# Designing a minibinder against an OsmC family protein

Our target was an OsmC family protein from Bacillaceae.

Here is its sequence: MKFLIESDRVIAELPSGQMVISPTPGVGVRPYELFTSSLIGCGGTLLKTILEKKRVHYEKLEMEADSIRNPSQANRIEKITIKANIFSKNELTLAQREKISSLVIKNCGMIQSVLPAIQVDVLINMIHVNGEQE

And here is the binder we started from: SSEEDEDEIAWAIWGAVEVDTPETRAAFRRVVRRALAEGVSVETIRRIARDVLMDEDAEEAVEELLELARQ

Here is the predicted structure of the unmutated complex.
């Protein structure tokens, strides 16, 4: 994988095309955004697979990520909280949601690559969808 | 439908193993015994269990569930 370092950006030469990385707003994707997107891309794909294997039927999956950073250590990420919103007619118990969270963390290569240096929490939220909007 | 039947089996297995109470065990026995009586194979139940449980610690639980299903 090849990268060009320029005055205001880094250009990644990916098989899918060029990606522009920059801390400067409006120039490219920020390094923090890429780091977070890597975790969500891995974790989200895995969550979809887990739900399908457990026969949890959903209309939509959303993920949000928030982080805690440490200014005293180069503003490193100390913790990432990933919230997964599962829009479904199905209901899950707390134990079932905790099991899904555990499976995501255990089996996500990107999450496992940052542990234990970054604490990663995955919270599973069920959002009820009923048949009245058919 | 057969998919709704498999969903019921899956949720019964998930309940019995991961939320292990007298109530979830009773639901498991009822659902799986009914499925077997209706012609669902033990191999189908084993496949569903492997998919639902998804981890190594599930192997012992699967064998216990299958033992219960054979009673």
């Amino acid at each position: 994988m090849k990268f060009l370092i320029e005055s205001d950006r880094v250009i990644a030469e990916l098989p899918s095309g060029q990606m522009v990385i920059s801390p400067t707003p409006g120039v490219g994707v920020r390094p923090y955004e890429l780091f977070t997107s890597s975790l969500i891309g891995c974790g989200g794909t895995l969550l979809k697979t887990i739900l399908e294997k457990k026969r949890v039927h959903y209309e939509k999956l959303e993920m949000e990520a928030d982080s805690i950073r440490n200014p005293s250590q180069a503003n490193r990420i100390e913790k990432i909280t990933i919230k997964a919103n599962i829009f479904s007619k199905n209901e899950l118990t707390l134990a079932q949601r905790e099991k899904i969270s555990s499976l995501v963390i255990k089996n996500c290569g990107m999450i496992q690559s940052v542990l234990p240096a970054i604490q990663v929490d995955v919270l599973i939220n069920m959002i009820h969808v009923n048949g009245e909007q058919e | 439908s057969s998919e709704e039947d498999e969903d019921e089996i899956a949720w019964a297995i998930w309940g019995a193993v991961e939320v292990d109470t007298p109530e979830t065990r009773a639901a498991f026995r009822r659902v799986v015994r009914r499925a077997l009586a209706e012609g669902v194979s033990v191999e189908t139940i084993r496949r569903i269990a492997r998919d639902v449980l998804m981890d190594e610690d599930a192997e012992e639980a699967v064998e216990e569930l299958l033992e219960l299903a054979r009673q």

Every structure and every effect on binding that follows was predicted by computation, not measured.

## Variant 1

We began by changing the binder's tryptophan 14 to methionine and alanine 58 to glutamate, and predicted binding was enhanced. The starting design had no reliable placement on the target. Now Met14, in helix 1, rested against the target's Lys54, and Glu58, in helix 4, formed a salt bridge with its Lys99. Either substitution could have been responsible, and we carried both forward.

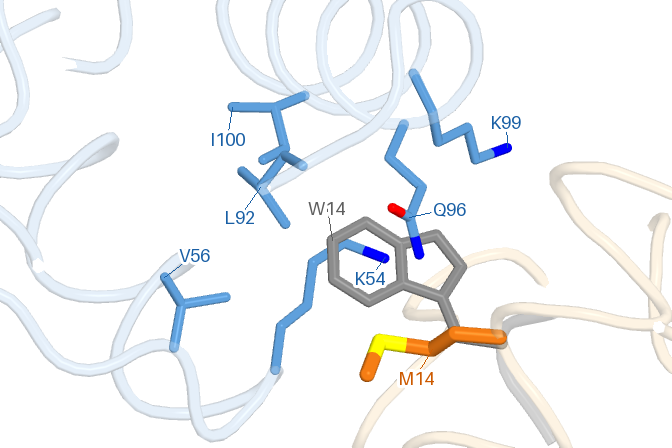
Tryptophan 14 to methionine, with the old side chain in gray, the new one in orange, and target residues including Lys54 and Lys99 in blue. Only one of the repeated predictions is pictured each time, with dashes for its possible hydrogen bonds; a bond that most other predictions lack is treated as absent in the text.

## Variant 2

Next came alanine 10 to serine with valine 52 to phenylalanine: probably a far worse binder than the best design so far. Ala10, in helix 1, had grazed the target's Arg55, while Val52, in helix 3, had packed against its Lys54. No convincing complex remained. Perhaps the ring was too bulky, though serine may have shared the blame.

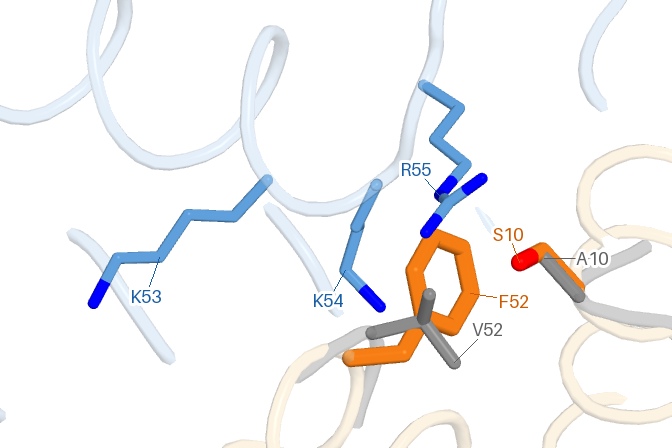
Valine 52 to phenylalanine and alanine 10 to serine, overlaid on the earlier pose beside target Lys53, Lys54 and Arg55.

## Variant 3

After we changed glutamate 18 to glutamine and aspartate 51 to tryptophan, the binder was predicted to hold on more loosely. Glu18, in helix 1, had made a salt bridge with the target's Lys54, and Asp51, in helix 3, had just reached its Lys53. The placement became uncertain, plausibly because two negative charges had been removed beside a positive patch.

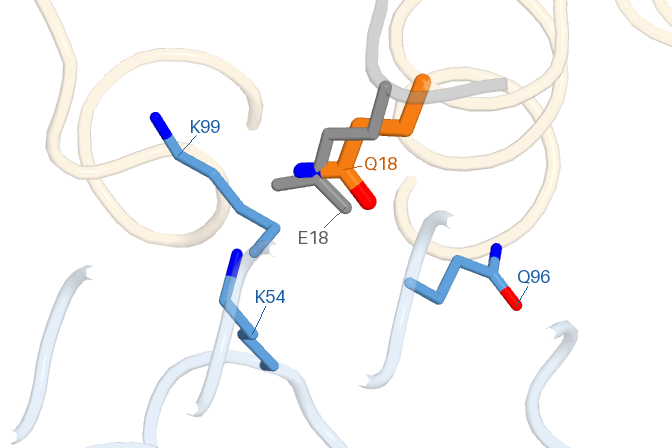
Glutamate 18 to glutamine, with target Lys54, Gln96 and Lys99.

## Variant 4

For valine 52 to alanine, the verdict on predicted binding was roughly steady. Alanine lost valine's packing against the target's Lys54 but kept the hydrogen bond to it, which came from the binder's backbone. Meanwhile, the binder's Asp7 and Ala10 settled against the target's Arg55, possibly making up the difference. With no clear gain, we kept valine.

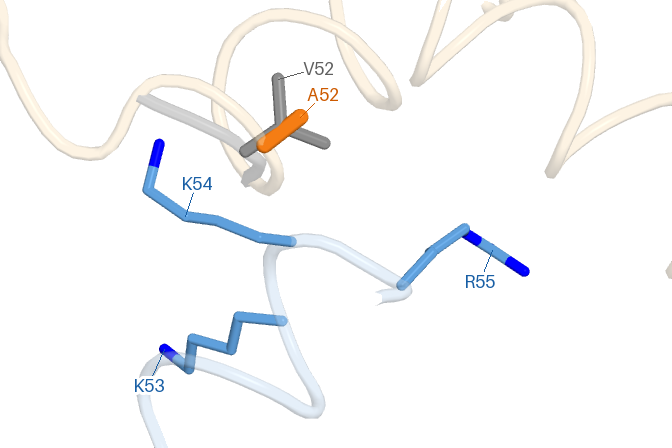
Valine 52 to alanine, beside target Lys53, Lys54 and Arg55.

## Variant 5

There was reason to expect that changing valine 52 to glutamine made binding far weaker. The binder no longer had a dependable position against the target's Lys54. Since alanine had been tolerated and the variant containing phenylalanine had not, the likely preference here was for a small, nonpolar side chain.

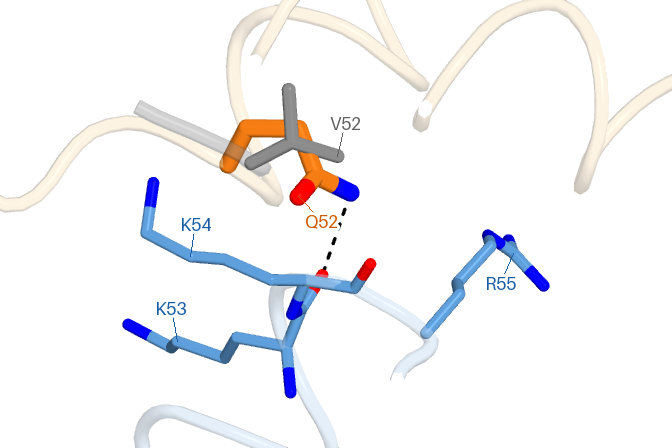
Valine 52 to glutamine, beside target Lys53, Lys54 and Arg55.

## Variant 6

With tryptophan 11 changed to serine and glutamate 58 to glutamine, modelled binding was greatly reduced. Trp11, in helix 1, had spread its rings across the target's Val56, Asn90 and Leu92, a surface that serine could hardly cover. But the charge that paired with the target's Lys99 went too, so we couldn't pin the loss of a well-defined complex on either substitution.

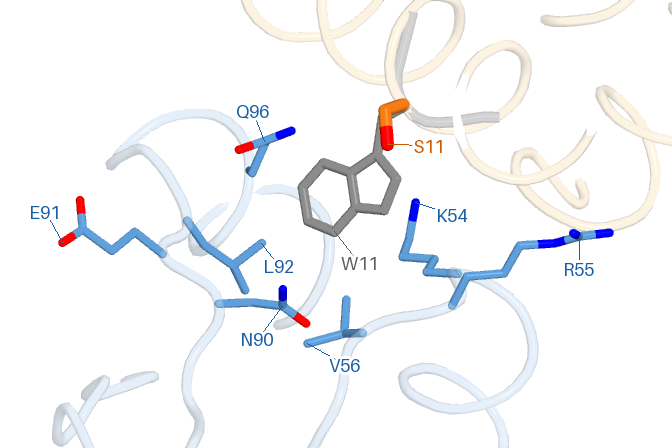
Tryptophan 11 to serine, overlaid on the earlier pose among target residues including Val56, Asn90 and Leu92.

## Variant 7

Then came glutamate 18 to tryptophan: by prediction, a much poorer binder. The salt bridge to the target's Lys54 had depended on glutamate's carboxylate, and with a large neutral ring in its place, no trustworthy arrangement emerged. Lost charge, added bulk or both could have explained that.

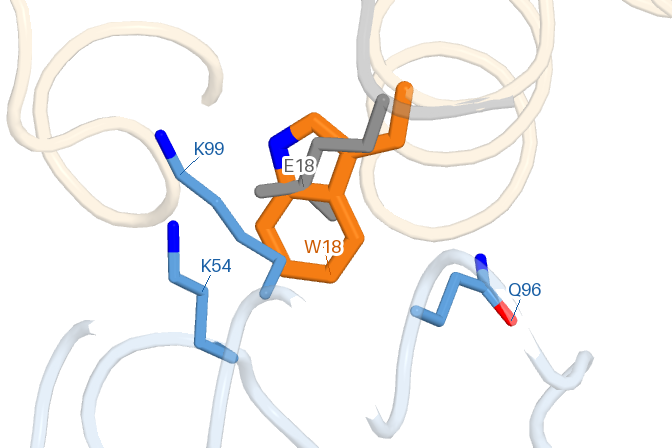
Glutamate 18 to tryptophan, with target Lys54, Gln96 and Lys99.

## Variant 8

After we changed glutamate 6 to lysine, the binder was predicted to grip more tightly than the best design so far. You might find that surprising, because this helix 1 residue traded a salt bridge with the target's Arg55 for packing against it, positive beside positive.

But look at the neighbors. The binder's Glu3 took over the salt bridge, and its Asp7 and Ala10 both came to rest against that arginine. Those gains apparently outweighed the repulsion, and we carried Lys6 forward.

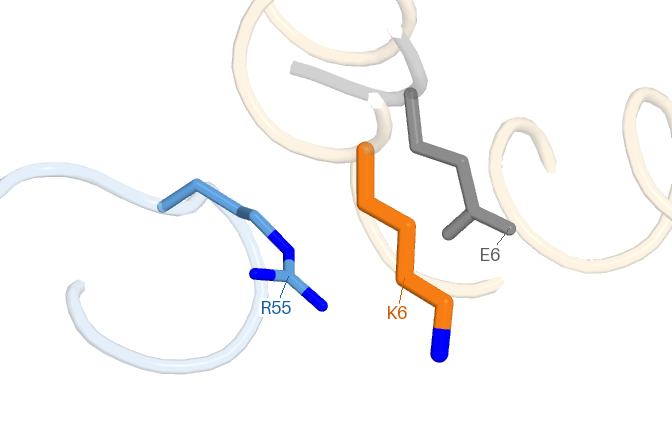
Glutamate 6 to lysine, next to target Arg55.

## Variant 9

On glycine 15 to asparagine, the computed verdict was little change in binding. Gly15, in helix 1, had only brushed the target's Gln96, whereas asparagine formed a hydrogen bond with it. Such a bond often just replaces one with water, which may be why it brought no clear benefit. Glycine stayed.

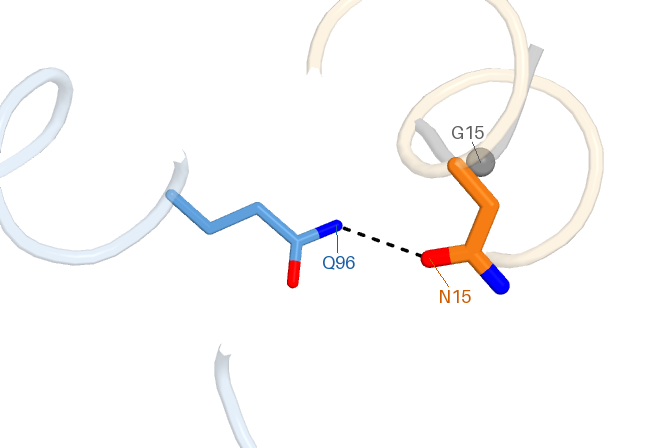
Glycine 15 to asparagine, next to target Gln96.

## Variant 10

We had grounds to expect much weaker binding from changing glutamate 18 to lysine. This put a positive charge where the partner of the target's Lys54 had been, and the binder found no clear place to sit. All three variants that removed Glu18 had now fallen behind, suggesting that its negative charge mattered.

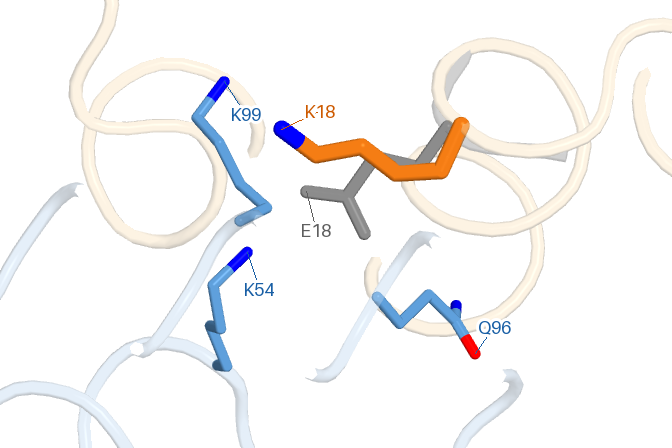
Glutamate 18 to lysine, overlaid on the earlier pose with target Lys54, Gln96 and Lys99.

## Variant 11

With glutamate 60 changed to arginine, predicted binding dropped sharply. Glu60, in helix 4, had made no consistent contact with the target, yet the complex became unreliable. The contacts didn't explain this. One guess was that reversing a charge made the binder less attractive to a site rich in lysine and arginine.

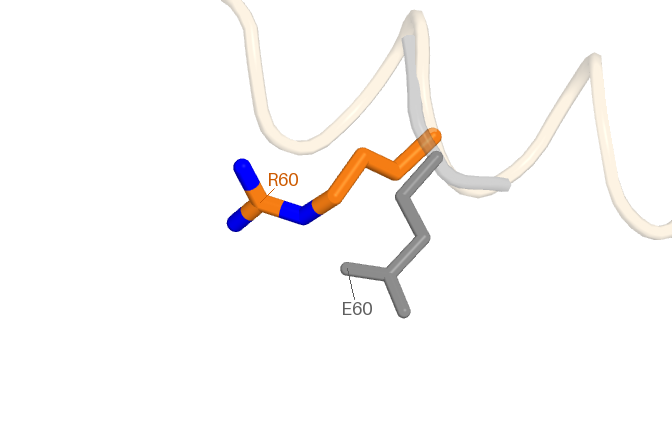
Glutamate 60 to arginine, overlaid on the earlier pose, with no target residue near enough to draw.

## Variant 12

Next we had methionine 14 to glutamine with methionine 54 to tryptophan: probably a far worse binder, according to the prediction. The binder's Met54, in a loop, had nestled against the target's Ile50, Lys53, Lys54 and Leu103, and its Met14 had leaned on that same Lys54. Now the placement was in doubt. Flexible, nonpolar methionine suits hydrophobic residues and the carbon stems of lysines, so either a polar amide or a rigid ring might have spoiled the fit.

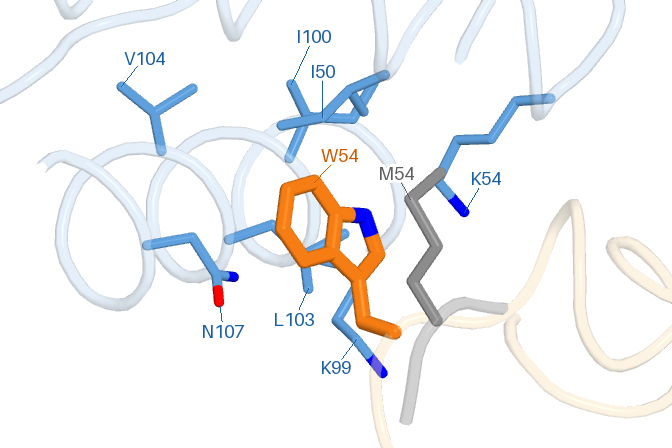
Methionine 54 to tryptophan, overlaid on the earlier pose among target residues including Ile50, Lys54 and Leu103.

## Variant 13

After we changed aspartate 7 to alanine and methionine 14 to serine, the modelled grip was far looser. Asp7, in helix 1, had made a salt bridge to the target's Arg55 and a hydrogen bond to its His57, and alanine's methyl group could supply neither. Serine also offered less surface to the target's Lys54. Either loss could have left the binder without a settled position.

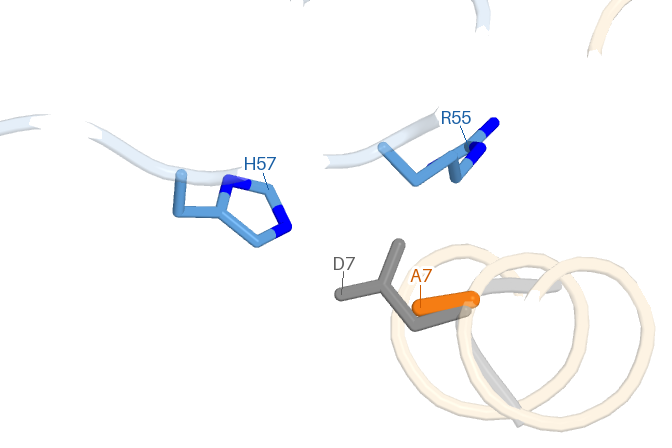
Aspartate 7 to alanine, overlaid on the earlier pose beside target Arg55 and His57.

## Variant 14

For lysine 6 to tryptophan with alanine 10 to aspartate, the verdict was that predicted binding worsened greatly. Both original residues had lain against the target's Arg55, and no credible complex survived their replacement. An aspartate near arginine might sound attractive, but it could have crowded the binder's own Asp7, or the tryptophan could have been too large.

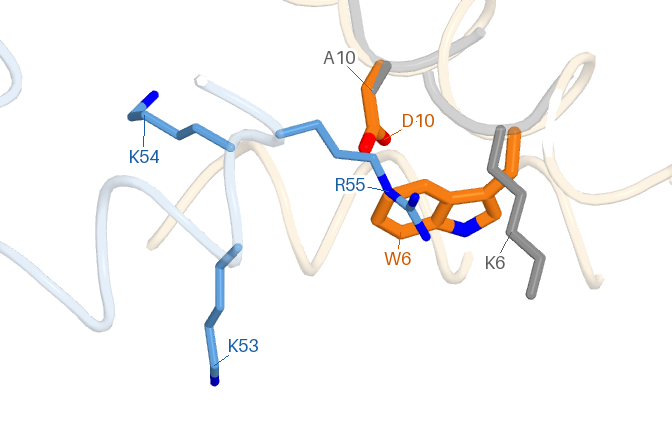
Lysine 6 to tryptophan and alanine 10 to aspartate, overlaid on the earlier pose beside target Lys53, Lys54 and Arg55.

## Variant 15

There was reason to expect that glutamate 58 to glutamine, this time alone, weakened binding. The salt bridge with the target's Lys99 dwindled to a glancing contact. Because the two side chains are nearly the same size, this pointed to a useful role for the charge in this design.

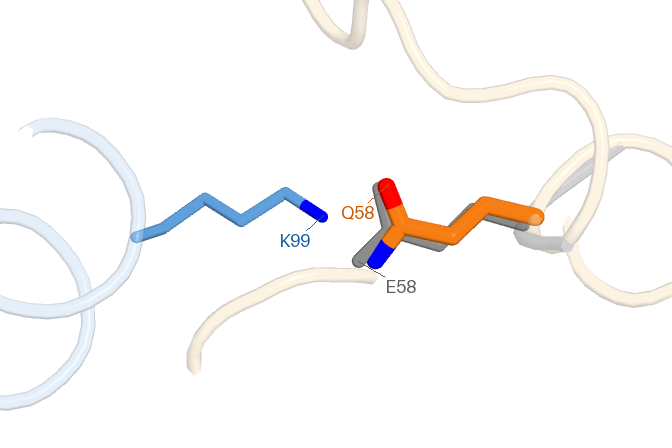
Glutamate 58 to glutamine, next to target Lys99.

## Variant 16

With aspartate 7 changed to proline and valine 19 to isoleucine, binding was predicted to be much reduced. Proline removed the carboxylate facing the target's Arg55 and His57, and may also have distorted helix 1. Val19, in a loop, had sat against the target's Thr93 and Gln96. With the new placement uncertain, we couldn't tell whether the larger isoleucine contributed.

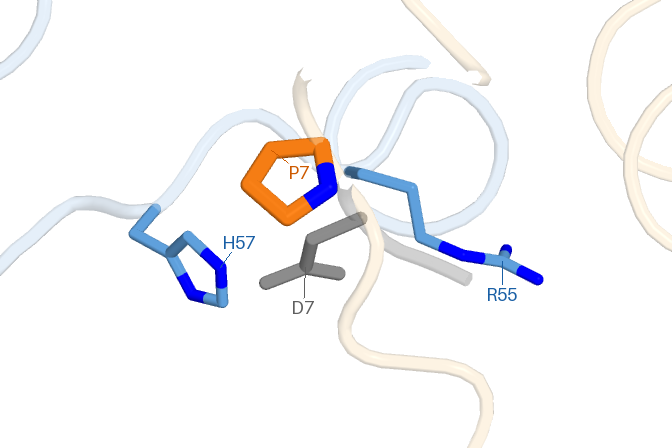
Aspartate 7 to proline, beside target Arg55 and His57.

## Variant 17

Then came tryptophan 11 to tyrosine with glycine 15 to threonine: a far weaker binder, as modelled. Trp11 had hydrogen-bonded to the backbone of the target's Arg55 while covering that residue, Val56, Asn90 and Leu92. The variant had no well-defined binding position. Tyrosine's smaller ring may have failed to reproduce that geometry, or branched threonine may have fitted poorly near the target's Gln96.

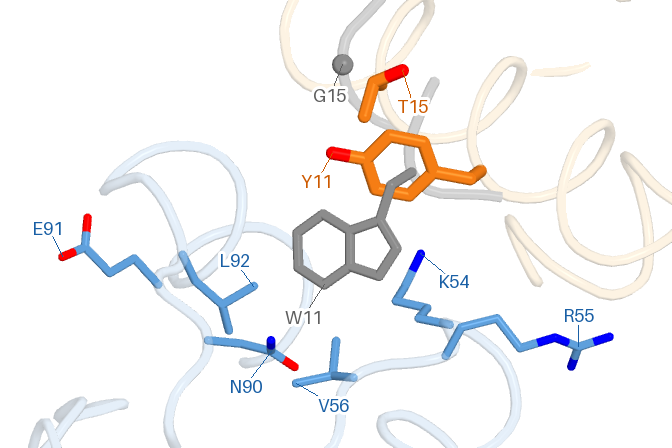
Tryptophan 11 to tyrosine and glycine 15 to threonine, with target residues including Arg55, Val56, Asn90 and Leu92.

## Variant 18

After we changed valine 19 to aspartate and glutamate 58 to glycine, the binder was predicted to hold on far more tightly than the best design so far. Where valine had only packed against the target's Thr93 and Gln96, Asp19 hydrogen-bonded to Thr93 and lay against it and Ala95. Gly58 gave up the salt bridge to the target's Lys99, but the binder's Glu18 gained packing against that lysine.

Aspartate often suits the start of a helix, which is where the target's Ala95 appeared to sit. That made Asp19 a tempting explanation, especially as losing the charge at position 58 had hurt before. Still, neither substitution was tested alone, and we carried both forward.

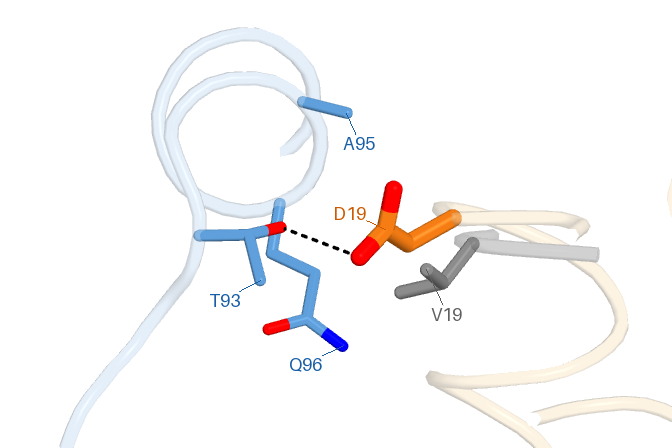
Valine 19 to aspartate, with target Thr93, Ala95 and Gln96.

## Variant 19

On methionine 14 to glutamine with methionine 54 to phenylalanine, the computed verdict was much worse binding. The methionines' packing around the target's Lys54 gave way to an uncertain complex. Phenylalanine, like tryptophan, may have been too rigid for the surface by the target's Ile50 and Leu103. But both rings had arrived together with Gln14, which could itself have caused both setbacks.

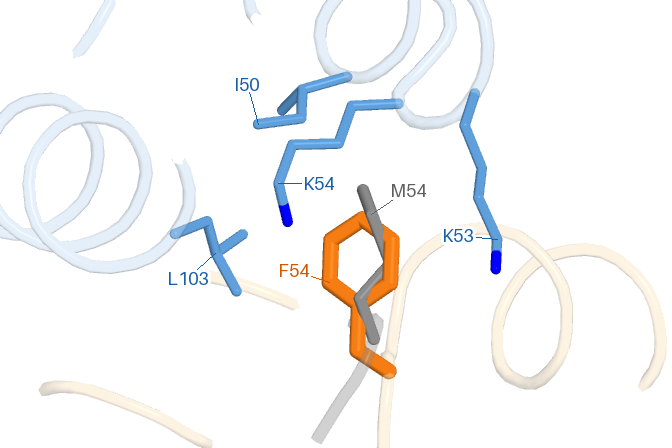
Methionine 54 to phenylalanine, among target Ile50, Lys53, Lys54 and Leu103.

## What this target wants from a binder

The best design overall was variant 18, predicted to bind far better than the start, with a confidently modelled interface. Its net changes were glutamate 6 to lysine, tryptophan 14 to methionine, valine 19 to aspartate and alanine 58 to glycine.

Here is its sequence: SSEEDKDEIAWAIMGAVEDDTPETRAAFRRVVRRALAEGVSVETIRRIARDVLMDEDGEEAVEELLELARQ

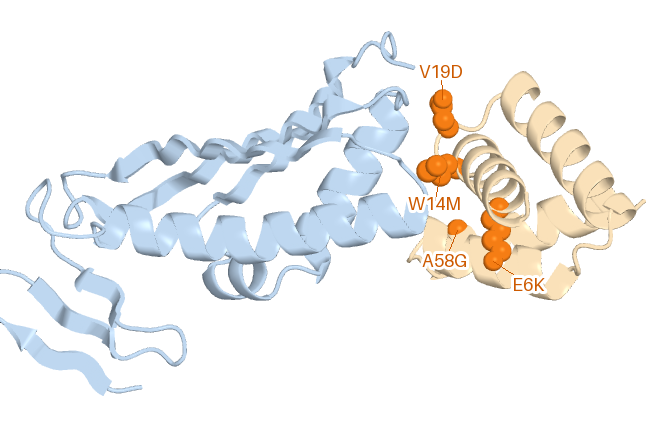
The whole final complex, with the target in pale blue, the binder in pale orange, and side chains that differ from the start as orange spheres.

So what should you take away? First, the predictions favored well-placed acids facing this positive site. The binder's Glu3 and Asp7 paired with the target's Arg55, its Glu18 with Lys54, and its Asp55 with Lys99, while its Asp19 hydrogen-bonded to the target's Thr93. The evidence was most direct for Glu18. Placement mattered, though, since lysine beat glutamate at binder position 6.

Second, they favored nonpolar packing among those charges. The binder's broad Trp11 covered the target's Val56 and Asn90 through Leu92, and its small Ala10 sat against Arg55. Its flexible Met14 and Met54 and compact Val52 gathered around the target's Lys54, with Met54 also reaching the target's Ile50 and Leu103.

Finally, the predictions argued against replacing the binder's Glu18, putting glutamine at position 52 or 58, or putting arginine at 60. Variants that altered its Asp7, Ala10, Trp11 or either methionine also fared badly, but always with two substitutions at once, so treat those as cautions whose individual causes remained open.